# Shaping a minibinder for a 4Fe-4S domain-containing protein

The target is a 4Fe-4S domain-containing protein from Chloroflexota.

Target sequence: MLIEDYEIELFTPPWNPGGNRFAVRARFATNISKVLPYLNAVLPDAHYVPEMNTLMLKRGSLLIAFHPYEIAITDAPDRQEAERQLKPLIDLVNQTWQNRQEITPRLQSRPRPTHLAIYKLLPRTNCRQCGEATCYIFATKLMLSLKELEQCTPLFEPEYAAQFSALREMLTA

Starting binder: MDFFEWLKMFFKLIIMRSPRTTSIEDLMKIIKFIQKMIRKLLSMKNLDEEERELLEMMLEELERLEREYERNRRQ

Predicted starting complex, target first:
């Protein structure tokens, strides 16, 4: 097993010191970075950052990170929810490592769309119905989550149905 | 997951990372990486005031963490 012994710490996350959000971490002596590409392969919703040896997940309100010497959970609605989720994550690391010969590792981050890729699928009429001066600006803000796709109202017309579907897939992947 | 939501998740998970499990050098490298990403976003001329204020607040918190880790680095 990669993780044999670990220490648990319950705390309030720093962005919510007096609020209703809770965090927990498990700290351990073994560097688990080598399991992360395998976790990235078996978890389709993983956000793997190889440059930082970190793999992240969002599960409901919970934000989860696998770091080299730590697994952390934050933004839990109560302490018991945060604590309950730790052991399954520890077990997942150990099981994934044990079964690694049966897993093709994913060594790279899953791609995210660029504003140019988004722009190519927009109507590019610069009609300003979304409130932006050009479709290029809208694409950039859409990439940054500062606009919603549905604010480009021409996309609801039948002639853009395929582009609308492709944009939805791209932005939710 | 969209990019801004990813950035907020990444920011939160990195700033709560234990100093016992991560060297100060690694923490500083991570902070500089996030600062670089935020400064790139701030250089965009099409941000409105709310968008700019949020990114500036994130930078301010990262600068606070830098000062904190720099103090601990003297050891």
């Amino acid at each position: 097993m990669l993780i044999e012994d670990y220490e648990i710490e319950l705390f309030t996350p720093p962005w919510n010191p007096g609020g209703n959000r809770f965090a927990v971490r498990a700290r351990f002596a073994t560097n688990i970075s080598k399991v992360l590409p395998y976790l990235n392969a078996v978890l389709p919703d993983a956000h793997y950052v190889p440059e930082m040896n970190t793999l992240m997940l969002k599960r409901g309100s919970l934000l989860i990170a696998f770091h080299p010497y730590e697994i952390a959970i934050t933004d839990a609605p109560d302490r018991q929810e945060a604590e309950r989720q730790l052991k399954p994550l520890i077990d997942l690391v150990n099981q994934t490592w044990q079964n690694r010969q049966e897993i093709t590792p994913r060594l790279q981050s899953r791609p995210r769309p660029t504003h140019l890729a988004i722009y190519k699928l927009l109507p590019r009429t610069n009609c300003r119905q979304c409130g932006e001066a050009t479709c290029y600006i809208f694409a950039t803000k859409l990439m940054l989550s500062l606009k919603e796709l549905e604010q480009c109202t021409p996309l609801f017309e039948p002639e853009y149905a395929a582009q609308f579907s492709a944009l939805r897939e791209m932005l939710t992947a | 997951m969209d990019f801004f939501e990813w950035l907020k998740m990444f920011f939160k998970l990195i700033i709560m990372r234990s100093p016992r499990t991560t060297s100060i050098e690694d923490l500083m490298k991570i902070i500089k990486f996030i600062q670089k990403m935020i400064r790139k976003l701030l250089s965009m001329k099409n941000l409105d005031e709310e968008e700019r204020e949020l990114l500036e607040m994130m930078l301010e918190e990262l600068e606070r963490l830098e000062r904190e880790y720099e103090r601990n680095r003297r050891q």

Every structure and every effect on binding described here is predicted by computation, not measured.

## The loop and its flanking helices

In the loop after the binder's first helix, Arg17 rests on the target's His67, and Arg20 lies near the target's similarly charged Arg27. What happens on changing arginine 17 to glutamine and arginine 20 to serine? Predicted binding holds steady, so the starting design remains the incumbent, the best so far. Gln17 still meets His67, while Ser20 only grazes Arg27. Any relief from repulsion apparently counts for little.

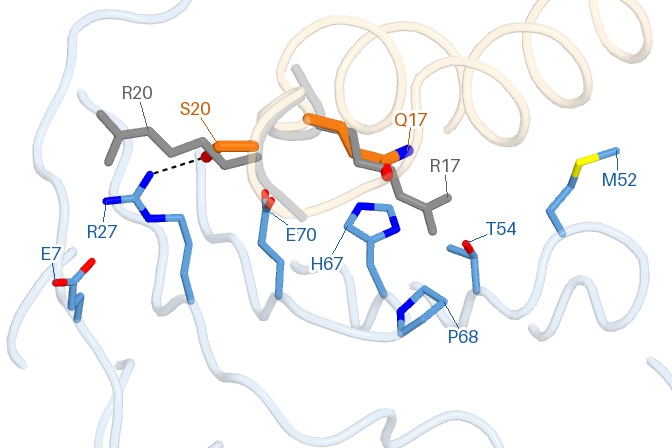
Arginine 17 to glutamine and arginine 20 to serine near the target's His67 and Arg27, with old side chains gray, new ones orange and target residues blue. Here and below, any dashes link polar atoms that lie close in one sampled model; the text goes by what most predictions agree on, which may be fewer bonds.

What about arginine 17 to glutamate, together with phenylalanine 33 to tryptophan, where the second helix touches the target's Met52? The pair is predicted to impair binding and is dropped. The mutant has no reliable placement, so contacts cannot tell us whether charge or bulk is responsible.

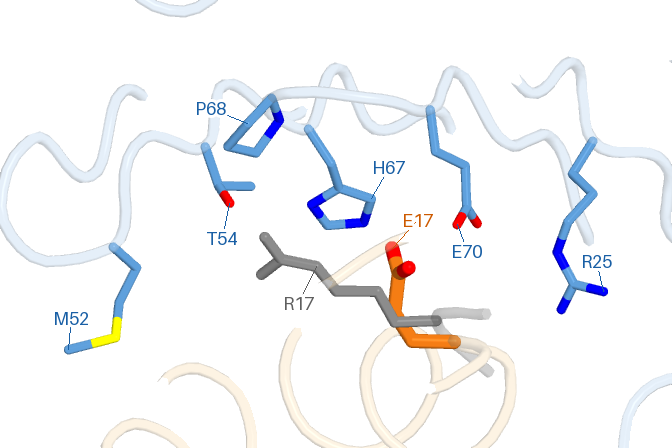
Arginine 17 to glutamate, overlaid on the incumbent's pose near the target's His67 and Glu70.

The binder's Phe3 lies against the target's Arg112 and Leu144. How does phenylalanine 3 to leucine fare, alongside arginine 20 to tyrosine beside the target's Arg27? Predicted binding hardly moves, and the incumbent stays. Leu3 keeps the same partners and Tyr20 just brushes Arg27, suggesting that neither original side chain is essential here.

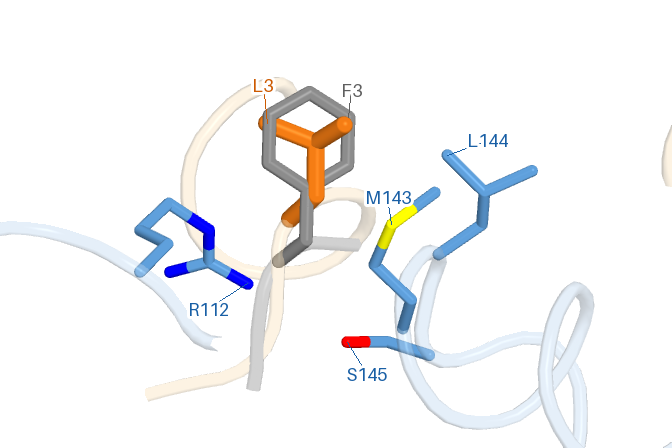
Phenylalanine 3 to leucine beside the target's Arg112 and Leu144.

In the second helix, Ile30 leans on the target's Met52. What does isoleucine 30 to alanine do? It is predicted to improve binding, and this mutant becomes the incumbent. Ala30 scarcely reaches Met52, but the binder's Phe10 and Lys29 now do. Removing a branched side chain probably lets its neighbours settle closer.

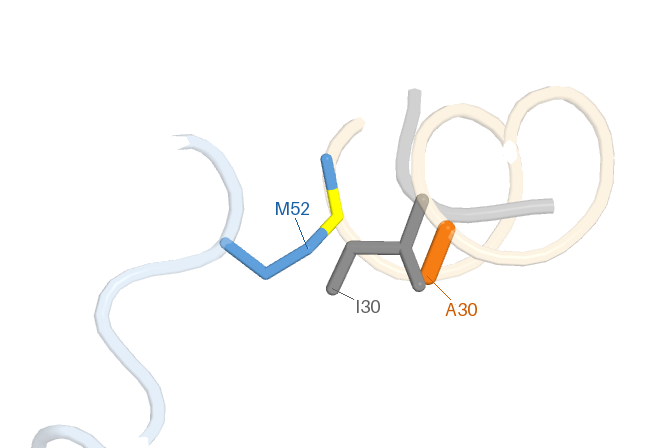
Isoleucine 30 to alanine beside the target's Met52.

## The hydrophobic patch and its rim

The first helix sets Leu13 against the target's strand residues Met56, Leu63, Ile64 and Ala65, while the binder's Asp48 has no lasting partner. What follows from leucine 13 to phenylalanine with aspartate 48 to serine? Together they are predicted to improve binding, and both are carried forward. Phe13 keeps the old contacts and extends to the target's Ala72 and Thr74, while Ser48 stays clear. The broader ring plausibly covers this largely nonpolar patch better, although its effect is not isolated.

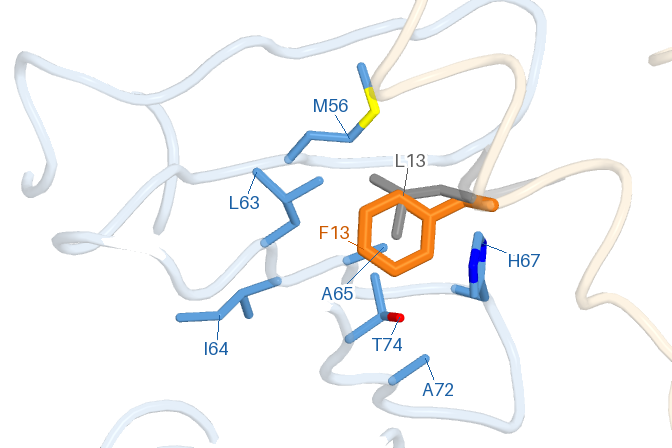
Leucine 13 to phenylalanine among the target's Met56, Leu63, Ile64, Ala65, Ala72 and Thr74.

The binder's loop residue Met44 now touches the target's Lys141, Leu144 and Leu146. Does methionine 44 to phenylalanine matter? The prediction is essentially unchanged, and methionine stays. Phe44 trades those partners for the target's Thr140, so these particular contacts seem to contribute little.

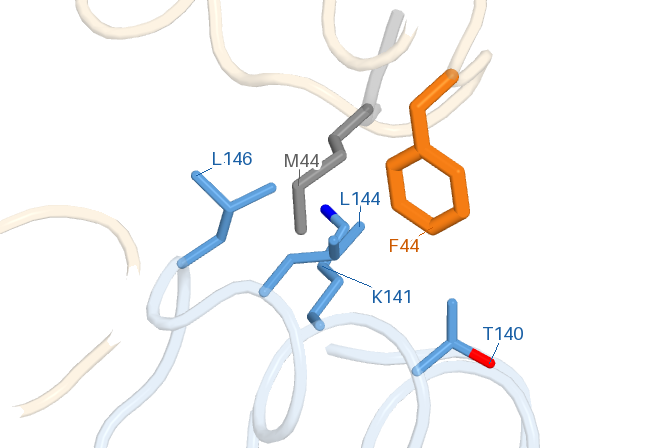
Methionine 44 to phenylalanine near the target's Thr140, Lys141, Leu144 and Leu146.

And lysine 29 to arginine, where the binder meets the target's Met52? Binding is predicted to be much the same, so lysine remains. Arg29 also lies on Met52, presumably because either long side chain can supply that contact.

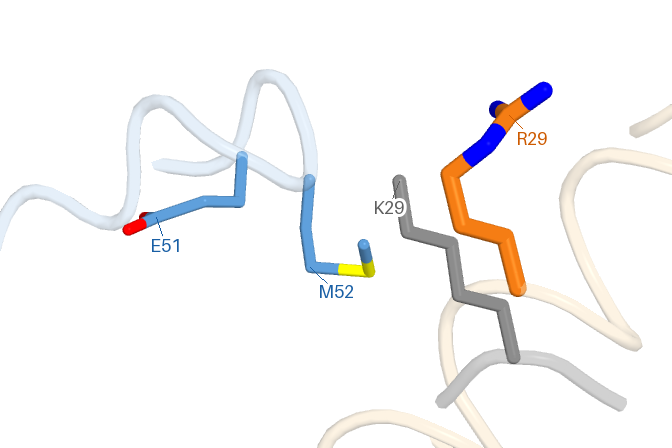
Lysine 29 to arginine beside the target's Glu51 and Met52.

The binder's Phe33 now rests on the target's Val49, Glu51 and Met52, whereas Leu59, in the third helix, makes no consistent contact. What of phenylalanine 33 to tyrosine with leucine 59 to glutamate? This mutant is predicted to improve binding greatly and takes over as incumbent. Tyr33 keeps the same partners, and Glu59 finds none. Elsewhere, the binder's Trp6, Ser18 and Thr21 gain contact with the target's Arg112, Arg25 and Glu70, respectively, while its Arg17 leaves His67. A hydroxyl may suit this partly polar rim, but the contacts do not explain so large a gain or assign it to either mutation.

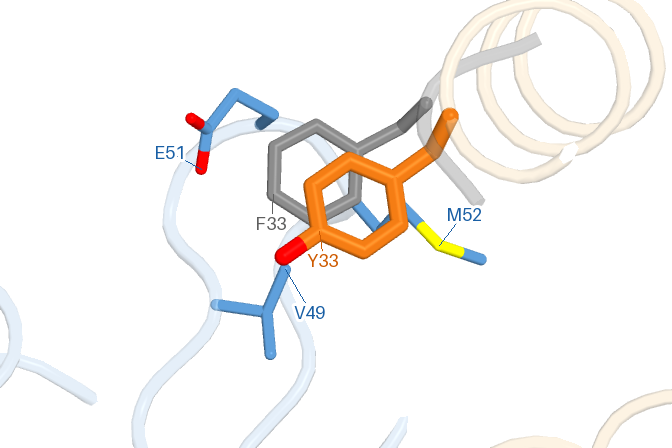
Phenylalanine 33 to tyrosine by the target's Val49, Glu51 and Met52, with the earlier binder overlaid on the new pose.

## The end of the first helix

The binder's Met16 nestles against the target's Phe11, Trp15 and Thr74, and its backbone hydrogen-bonds to Arg25. What if we change methionine 16 to leucine and, on the hydrophobic patch, phenylalanine 13 to aspartate? Predicted binding is severely impaired, and both are discarded. The binder shifts. Leu16 preserves methionine's contacts, but Asp13 keeps only the target's Met56 and adds a hydrogen bond to His67. That is probably poor compensation for putting a charge on a nonpolar surface.

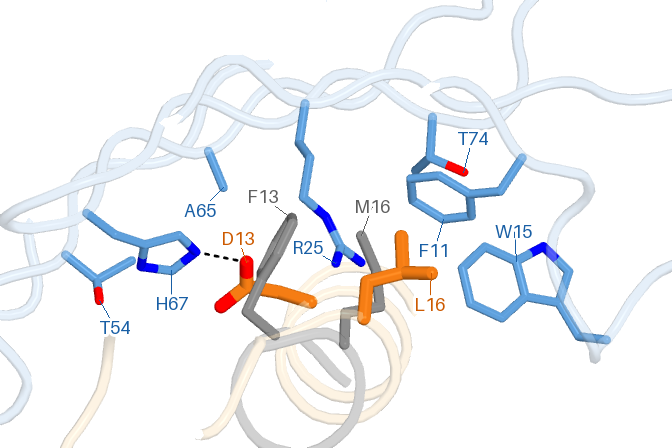
Phenylalanine 13 to aspartate and methionine 16 to leucine near the target's Phe11, Trp15, Ala65 and His67.

Next door, the binder's Ile15 touches the target's Trp15. How about isoleucine 15 to methionine with methionine 16 to tyrosine? They are predicted to impair binding sharply, leaving the incumbent in place. Met15 has no stable contact, and Tyr16 lies on the target's Pro14 and Trp15, giving up Phe11 and Thr74. The rigid ring may not fit where flexible methionine does, though either mutation could contribute.

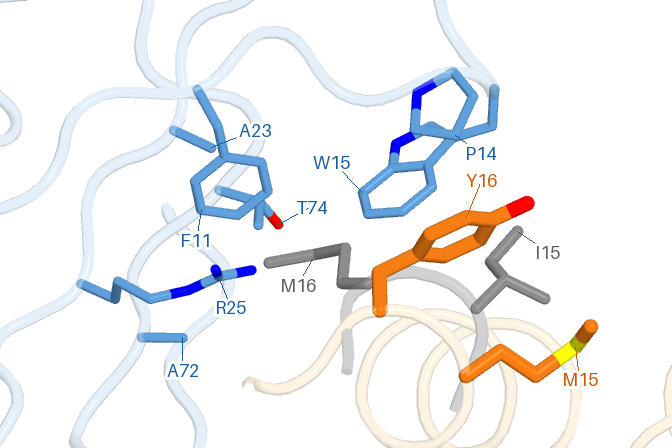
Isoleucine 15 to methionine and methionine 16 to tyrosine near the target's Phe11, Pro14, Trp15 and Thr74.

The binder's Lys12 lies along the target's Trp15 and forms a salt bridge with Asp75. What comes of lysine 12 to glutamine, paired with methionine 16 to leucine? A large impairment of binding is predicted, so neither is kept. Gln12 still touches Trp15 but, being neutral, cannot form the salt bridge. That loss is a likely cause, although Leu16 may fit less well despite retaining its partners.

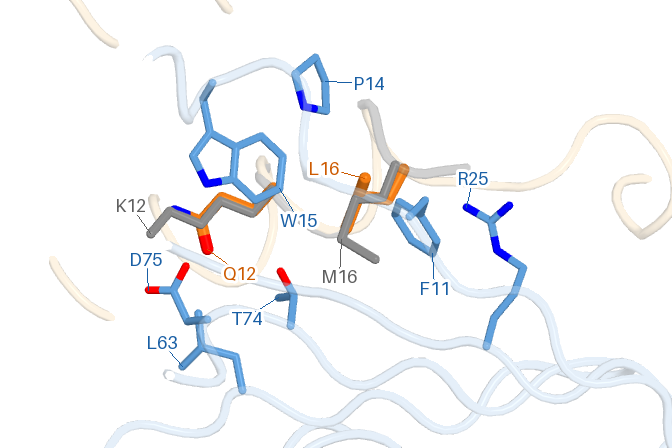
Lysine 12 to glutamine and methionine 16 to leucine near the target's Phe11, Trp15 and Asp75.

What does isoleucine 15 to valine do on its own, against the target's Trp15? It leaves predicted binding about level, and isoleucine stays. Val15 touches both Pro14 and Trp15 of the target, so a shorter branched side chain appears sufficient.

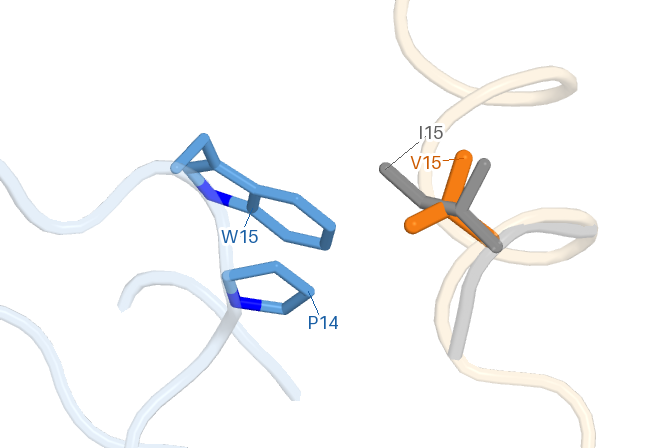
Isoleucine 15 to valine beside the target's Pro14 and Trp15.

## Around the loop and along the helices

The binder's Arg17 now only skims the target's Arg25, as its Ala30 skims Met52. What happens with arginine 17 to phenylalanine and alanine 30 to glycine? The combination is predicted to impair binding heavily and is set aside. Phe17 finds no steady partner, Gly30 remains marginal, and the binder moves, parting its Tyr33 from the target's Met52. Glycine may loosen the helix, or phenylalanine may disturb the loop.

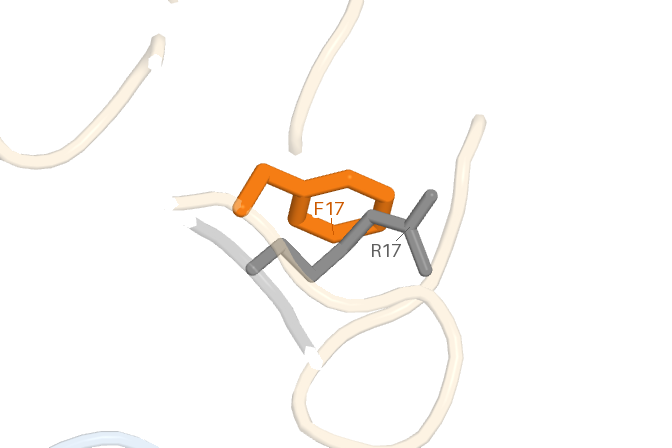
Arginine 17 to phenylalanine in the binder's loop.

In the second helix, Lys36 forms a salt bridge with the target's Glu51. How does lysine 36 to leucine fare with methionine 16 to glutamate, beside the target's Phe11 and Trp15? Binding is predicted to suffer badly, and the incumbent stands. No trustworthy pose emerges. Losing a charge pair and placing a carboxylate against aromatic rings could each be costly.

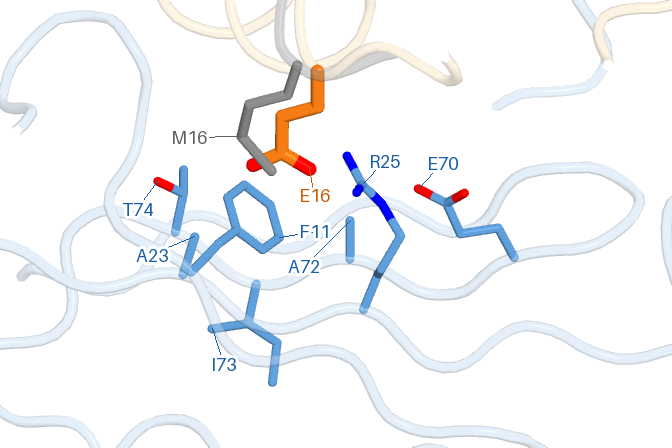
Methionine 16 to glutamate, overlaid on the incumbent's pose near the target's Phe11, Arg25 and Thr74.

What about arginine 17 to glutamate alone, given that slight touch on the target's Arg25? The mutation is predicted to impair binding strongly and is not retained. Glu17 makes no lasting contact, the binder's Ser18 leaves Arg25, and its Thr21 loses both contact with the target's Arg27 and a hydrogen bond to Glu70. A negative charge may unsettle the loop near that acidic residue, so even a side chain with little contact can matter.

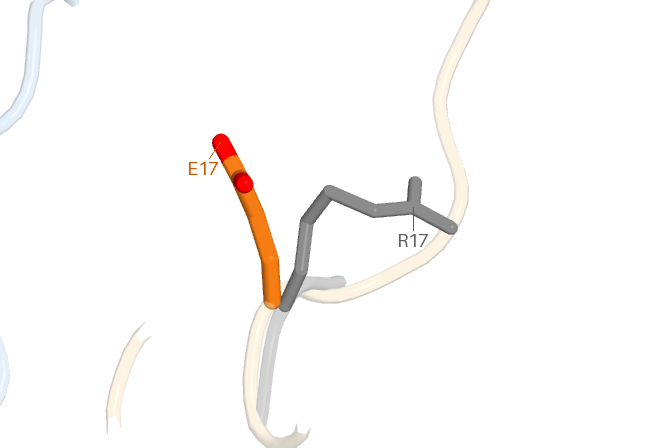
Arginine 17 to glutamate in the binder's loop.

The binder's Trp6 sits against the target's His47, Met56 and Arg112, and its Arg20, still near Arg27, now forms a salt bridge with the target's Glu7. What results from tryptophan 6 to arginine with arginine 20 to serine? Predicted binding is greatly impaired, and both are rejected. Arg6 keeps His47 but loses Met56 and brings positive charge close to Arg112, while Ser20 disengages. Since serine was tolerated earlier, position 6 is the likelier cause, though the salt bridge is now also at stake.

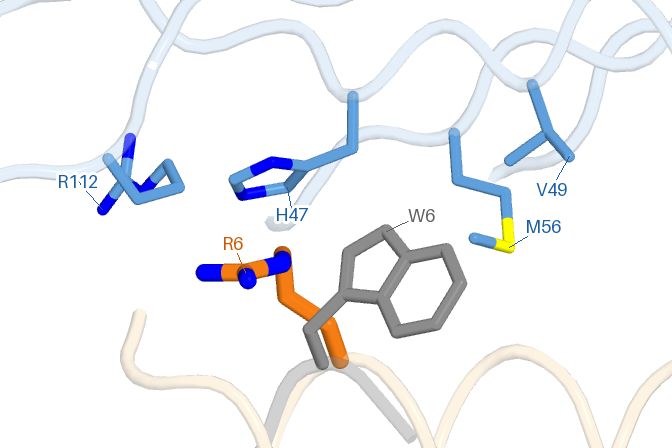
Tryptophan 6 to arginine near the target's His47, Met56 and Arg112.

The binder's Thr21 touches the target's Arg27 and hydrogen-bonds to Glu70. What does threonine 21 to glutamate do? It is predicted to impair binding markedly, so threonine stays. Glu21 holds no steady contact. A carboxylate cannot normally donate threonine's hydrogen bond and would probably repel Glu70.

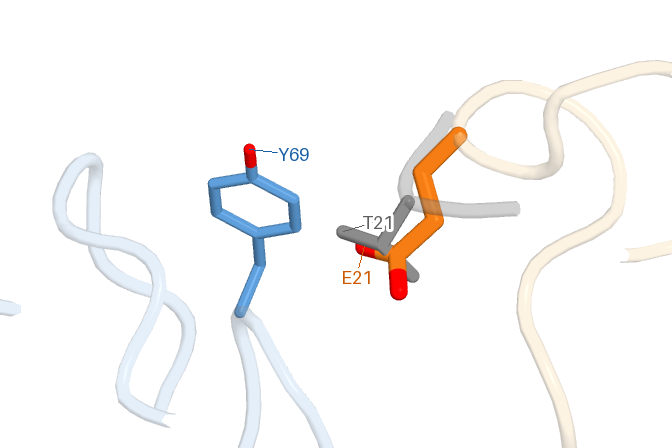
Threonine 21 to glutamate near the target's Tyr69, with the incumbent overlaid on the new pose.

And threonine 21 to tyrosine, at that same site, with lysine 12 to valine, where the binder meets the target's Trp15 and Asp75? This mutant is predicted to impair binding severely and is dropped. Its position on the target is uncertain. Valine cannot form the salt bridge, and tyrosine may be too large to put its hydroxyl where threonine does.

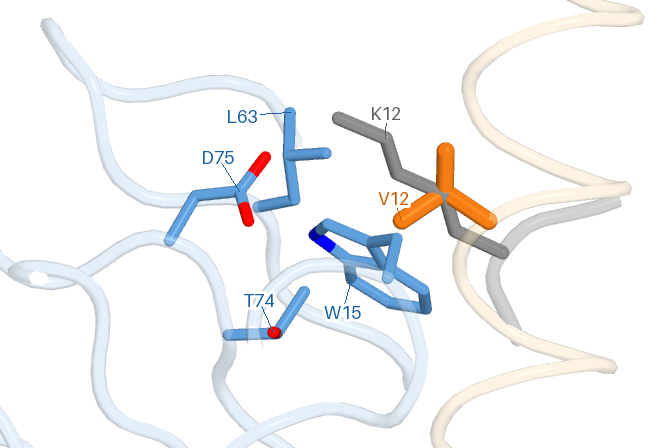
Lysine 12 to valine, overlaid on the incumbent's pose near the target's Trp15 and Asp75.

## The interface as a whole

The best design carries leucine 13 to phenylalanine, isoleucine 30 to alanine, phenylalanine 33 to tyrosine, aspartate 48 to serine and leucine 59 to glutamate. It is predicted to bind far better than the start, with a confidently modelled interface.

Final binder: MDFFEWLKMFFKFIIMRSPRTTSIEDLMKAIKYIQKMIRKLLSMKNLSEEERELLEMMEEELERLEREYERNRRQ

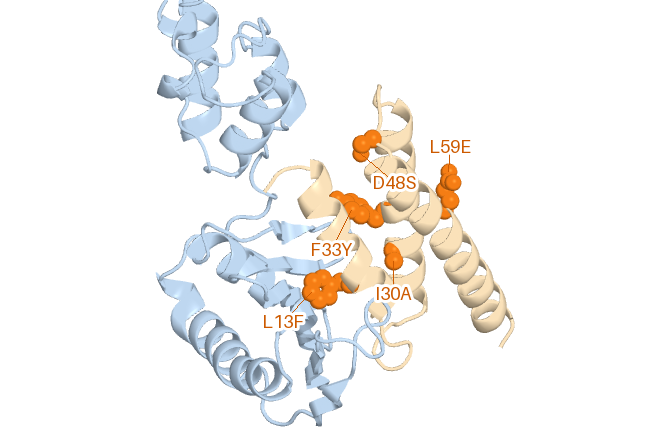
The final complex, with the target pale blue, the binder pale orange and side chains that differ from the start as orange spheres.

What does this target want from a binder? The predictions favor a hydrophobic helix face across its strands: Trp6 by the target's His47 and Met56, Phe13 over the patch around Leu63, and flexible Met16 against Phe11 and Trp15. Around that core they favor Lys12 paired with the target's Asp75, and small, hydrogen-bonding Thr21 at its Glu70. Near the target's Met52, they favor alanine at binder position 30 and tyrosine at 33, with Lys36 reaching the target's Glu51. Of these preferences, only those at 21 and 30 rest on single mutations.

Binder positions 3, 15, 29 and 44 appear to tolerate similar side chains. The predictions argue most directly against glutamate at 17 or 21 and, from paired mutations, against charge at 6, 13 or 16 and against losing the lysine at 12.